# Side-chain swaps in a minibinder against a bacterial DUF4019 protein

The starting design was a 64-residue minibinder that laid its second strand along a strand of the target, a bacterial DUF4019 domain-containing protein. Nothing was measured at the bench; all structures and outcomes were computed.

Target sequence: MTRRTIGLCILSLFAWMGLATAQGPDKEAAALAAAEEWLGIVDAGLYGQSWNETSGYFRRAVMLDEWEQALQSVRAPLGGVLGRKVRRTVHATSLPGAPDGEYVVIQYEASFEHKKSAIETVTPMRDEDGRWRVGGYYIQ

Starting design: MRNRSLILIDEDGTLYAGPFLDRERFRALRDELGDEEVREIYRRFAEEFDLDYEAIMRFLYSDE

Binder L15 and A17 formed backbone hydrogen bonds with target I139 and Y137. Their side chains, together with binder I7, covered a hydrophobic patch that included target F58, V62, W67 and V74. The binder's helices met the target's P96–P99 loop and reached across to its R87 and R88. Each mutant was compared with the baseline, the best design up to that point.

## 1. R25L and E37L

Our model suggested that R25L with E37L hindered recognition of the target. Leucine at binder position 25 still lay against target G97, A98 and P99, while position 37 had no steady contact before or after. Exposing apolar side chains in place of charged ones may have been costly, but neither swap was isolated.

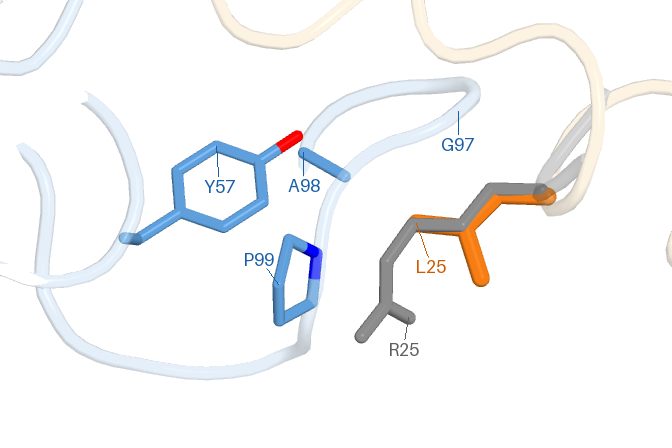
R25L is shown with the old side chain in gray, the new one in orange, and target Y57, G97, A98 and P99 in blue. Here and below, any dashes link polar atoms that lie close in one sampled model; some don't hold up in repeat predictions, and the text doesn't count them.

## 2. I9T

Consider I9T, which tended to leave predicted binding alone and was not kept. Isoleucine had rested on target A70 and V74, whereas the smaller, polar threonine only grazed them. That contact apparently contributed little.

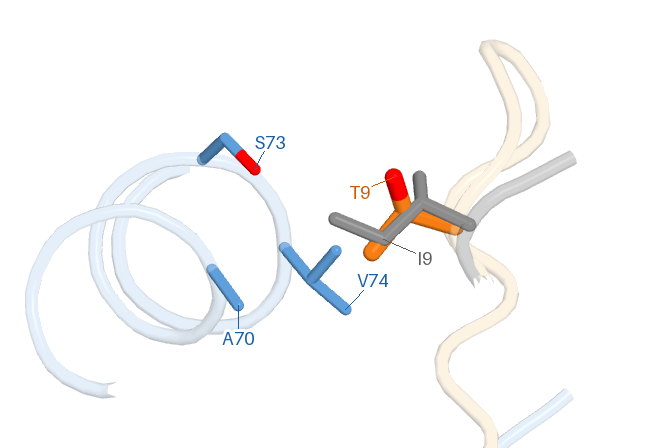
I9T is shown beside target A70, S73 and V74.

## 3. L6D

The L6D mutant was predicted to bind more strongly than the baseline, and replaced it. Leucine had touched target A61 and V62; aspartate gave up V62 but formed a backbone hydrogen bond with A61. Neighbouring binder S5 gained contact with target V62 and hydrogen bonds to M63 and E66. The benefit probably came from a better-seated loop, since the new charge formed no salt bridge.

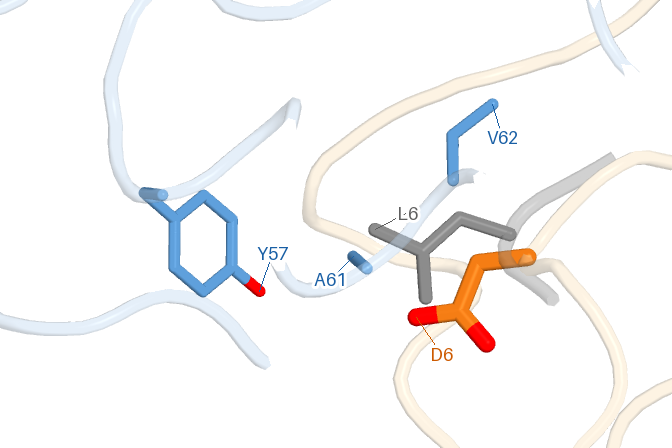
L6D is shown with target Y57, A61 and V62.

## 4. Y16L and E48T

With Y16L and E48T, predicted affinity worsened. Binder position 16 stayed against target Y138 but lost its hydrogen bond to Q140. Position 48 kept its backbone bond to target R88, but neutral threonine could not retain the salt bridge. Either loss could have mattered.

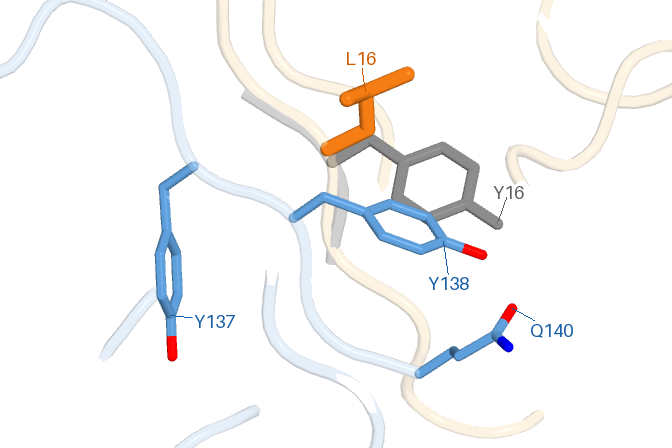
Y16L is shown with target Y137, Y138 and Q140.

## 5. A17I

The A17I mutant was classed as strongly affinity-reducing in the prediction. Like alanine, isoleucine touched target F58 and W67 and paired with the Y137 backbone, but binder I7 lost target W67 and binder D6 stopped resting on target A61. A branched side chain may have crowded a space suited to a methyl group.

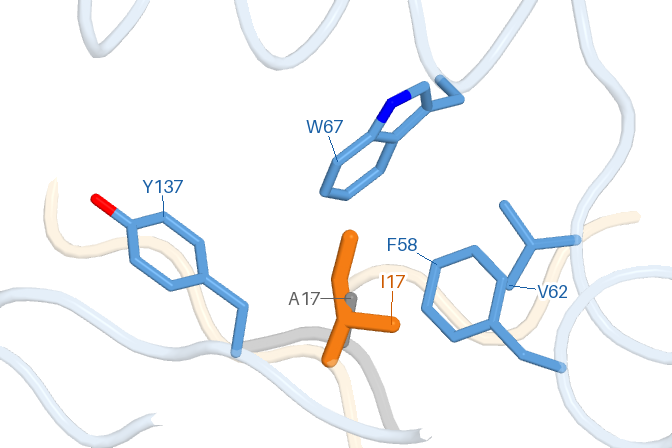
A17I is shown among target F58, V62, W67 and Y137.

## 6. A17M and R25K

Our model suggested that A17M with R25K greatly hindered recognition. Methionine kept alanine's contacts and also reached target V62. Lysine lost arginine's hydrogen bonds to the backbone of target G97 and A98. Both crowding at binder position 17 and a looser hold on the target loop were plausible causes.

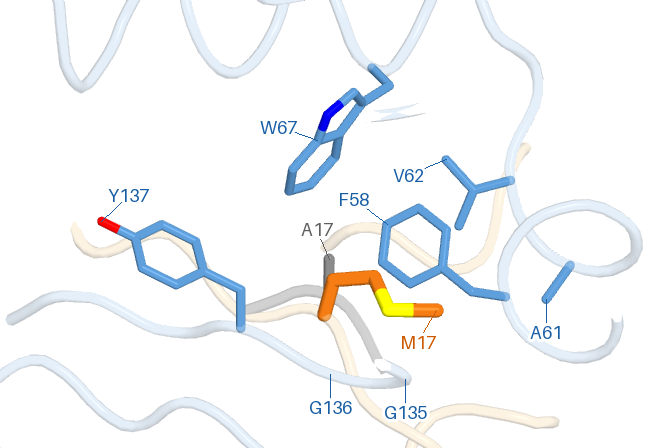
A17M is shown with nearby target residues, including F58, V62, W67 and Y137.

## 7. I7H

Consider I7H, which sharply worsened modelled binding. Isoleucine had nestled among target V62, E66, W67 and A70, but histidine merely brushed E66. Binder S5 also lost its hydrogen bonds to target M63 and E66. A flat, polar ring seemed a poor match for this largely hydrophobic site.

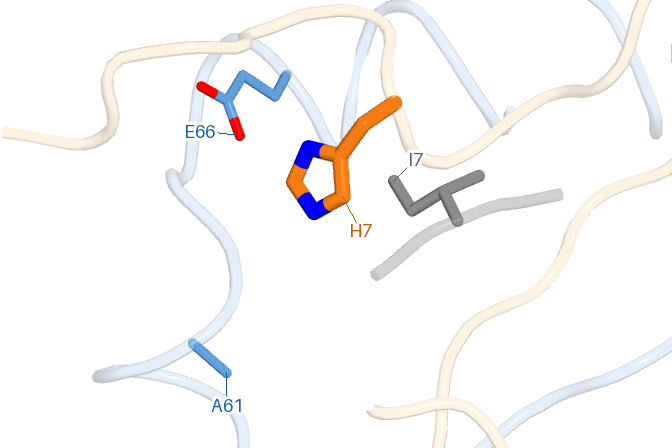
I7H is shown near target A61 and E66, with the old binder laid onto the new pose.

## 8. L15Y

The L15Y mutant was predicted to bind far less strongly than the baseline. Tyrosine kept leucine's contacts and spread onto target W67, A70, L71 and I139, while binder D6 and P19 lost packing against target A61 and Y57, respectively. The larger ring may have shifted the binder, although the contacts alone did not explain so large a decline.

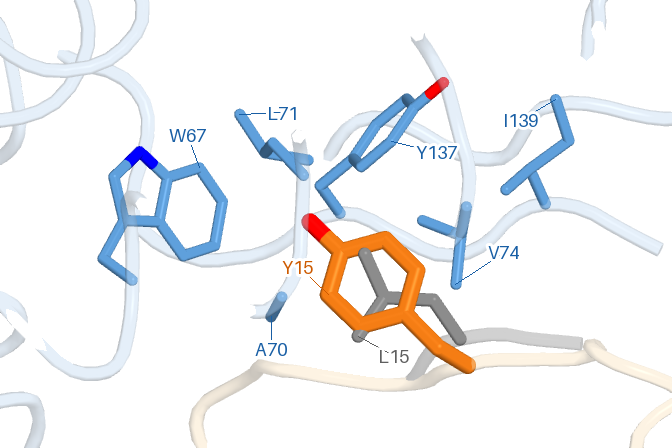
L15Y is shown among target W67, A70, L71, V74, Y137 and I139.

## 9. G13I and A17S

The mutant carrying G13I and A17S was computed to be strongly affinity-reducing. Isoleucine settled on target V74, which glycine had scarcely reached. Serine added a hydrogen bond to the backbone of target Y137 but lost W67. A hydroxyl may have been unwelcome among aromatic rings, or the binder may have needed glycine's flexibility at position 13.

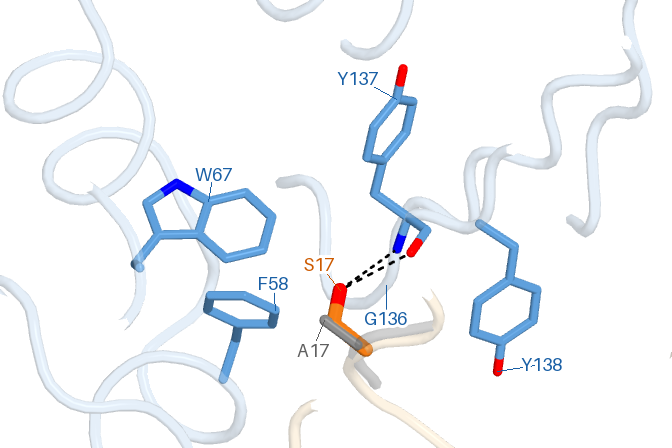
A17S is shown with target F58, W67, G136, Y137 and Y138.

## 10. F49D

Our model suggested that F49D hindered recognition. Phenylalanine had covered target V90 and V105, with a backbone hydrogen bond to Q107. Aspartate traded these for a salt bridge to target R88, while binder E48 lost its own bridge to that residue. Hydrophobic contact thus seemed to have been given up for no net gain in charge pairing.

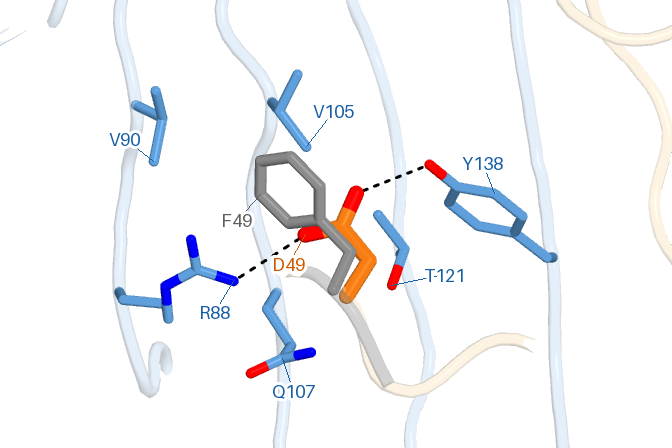
F49D is shown with nearby target residues, including R88, V90, V105 and Q107.

## 11. F20E

Consider F20E, which improved predicted binding and joined L6D in the baseline. Phenylalanine had leaned on target Y138. Glutamate instead formed a hydrogen bond with it and lay against target L95 and P96, while binder L21 took over the packing on target Y138. The loop probably benefited from adding a polar bond while keeping the tyrosine covered.

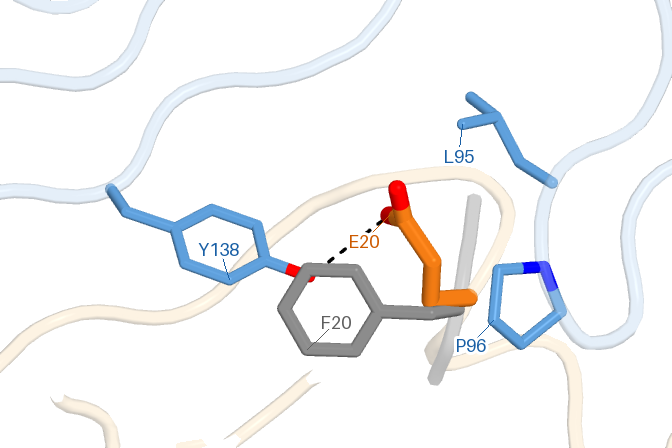
F20E is shown with target L95, P96 and Y138.

## 12. P19I

With P19I, computed affinity worsened. Isoleucine left target A98, reached L95 and T123, and made a backbone hydrogen bond with G135. However, binder L15, E20 and L21 lost contact with target W67, L95 and Y138, respectively. Proline's rigid ring may have held these neighbours in place.

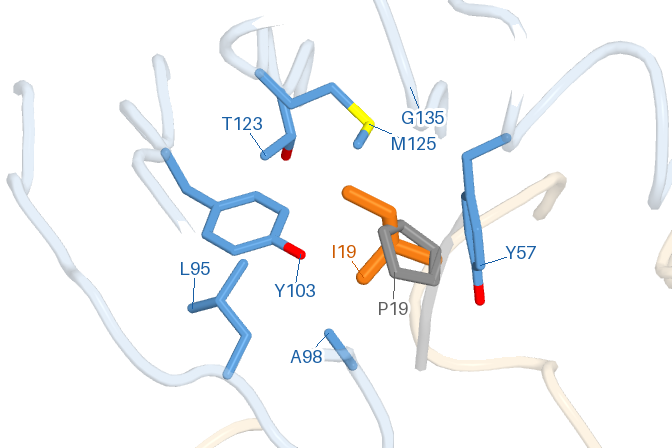
P19I is shown with nearby target residues, including Y57, L95, Y103, T123 and G135.

## 13. S5F

The prediction classed S5F as strongly affinity-reducing. Serine had formed hydrogen bonds with target E66 and the backbone of M63, whereas phenylalanine touched only target A61. Binder D6 also lost its backbone bond to that alanine. The loop apparently depended on a small hydrogen-bonding residue here.

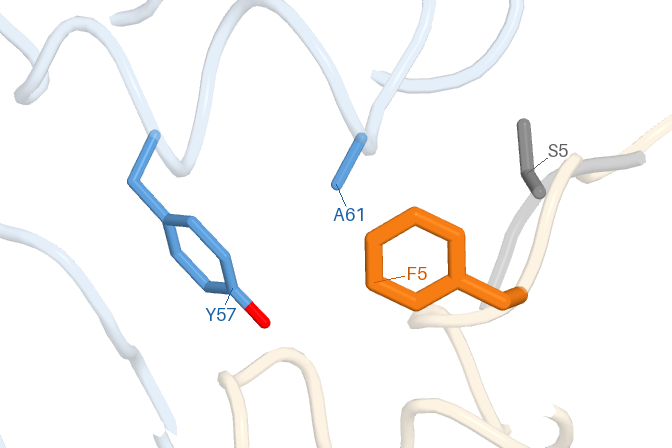
S5F is shown near target Y57 and A61, with the old binder laid onto the new pose.

## 14. L15Y in the presence of F20E

L15Y, now made on the baseline containing F20E, was predicted to bind far less strongly. Tyrosine kept the backbone bond to target I139 and touched A70 and V74, but lost leucine's packing on W67, Y137 and I139. Since tyrosine fared badly whether its contacts widened or narrowed, its shape or hydroxyl was the likelier problem.

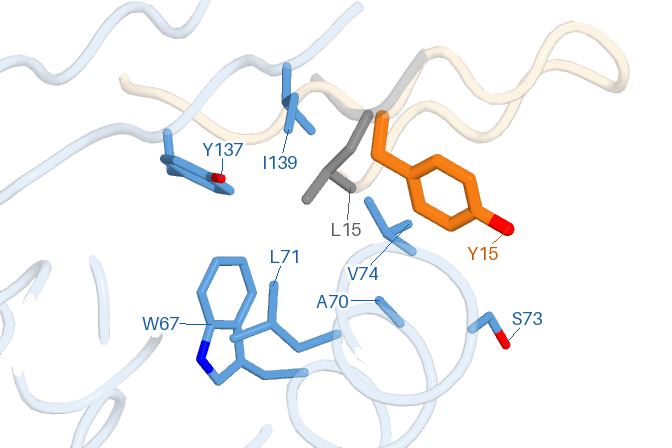
L15Y is shown with nearby target residues, including W67, A70, V74, Y137 and I139.

## 15. I7V and L29E

Our model suggested that I7V with L29E hindered recognition. The shorter valine retained target V62 but no longer reached E66, W67 or A70. Glutamate formed a hydrogen bond with the backbone of target G97, which leucine had only skimmed. The lost packing may have outweighed this bond, although the swaps were not tested separately.

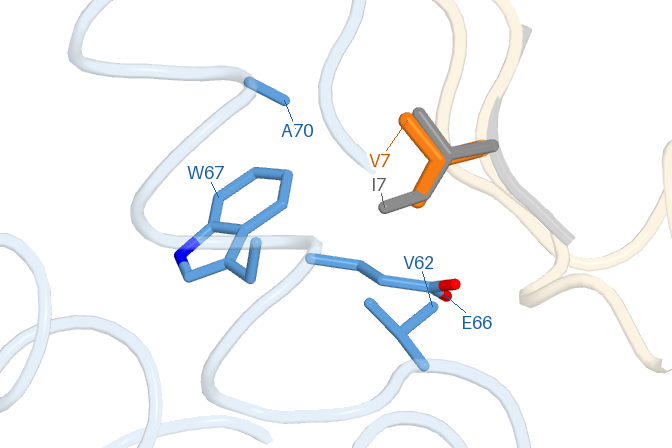
I7V is shown with target V62, E66, W67 and A70.

## 16. I9T and L51F

Consider I9T with L51F, which improved predicted binding; both swaps were kept. Threonine again made only glancing contact with target A70 and V74. Phenylalanine stayed on target Y138 and exchanged Q140 for T121, while binder F49 regained target V90. Because I9T alone had been roughly neutral, the aromatic ring was the likelier contributor, but it was never tested alone.

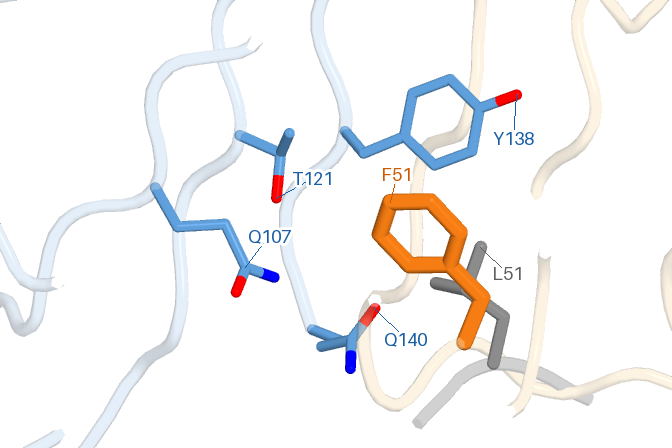
L51F is shown with target Q107, T121, Y138 and Q140.

## The resulting design and the target's preferences

The best design carried L6D, I9T, F20E and L51F. It was predicted to bind far better than the starting design, and its interface was modelled with confidence.

Final design: MRNRSDILTDEDGTLYAGPELDRERFRALRDELGDEEVREIYRRFAEEFDFDYEAIMRFLYSDE

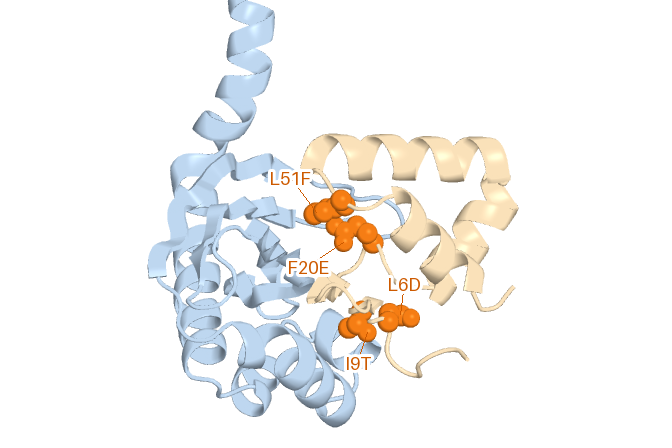
The final complex is shown with the target in pale blue, the binder in pale orange, and side chains that differ from the start as orange spheres.

The predictions favored a binder strand paired with target Y137 and I139, and closely fitted aliphatic residues on the adjoining hydrophobic patch: isoleucine at binder position 7, leucine at 15 and alanine at 17. In the binder's loops they favored hydrogen-bonding serine at 5, aspartate at 6, rigid proline at 19 and glutamate at 20, bonded to target Y138. Phenylalanine at 49, and probably at 51, suited the target's sheet. Paired swaps gave weaker support for keeping the polar contacts of binder Y16, R25 and E48, while position 9 tolerated threonine.

The predictions disfavored extra bulk at binder positions 5, 15 and 17, histidine at 7 and aspartate at 49. Added contacts alone were a poor guide, since several larger side chains touched more of the target while predicted binding fell.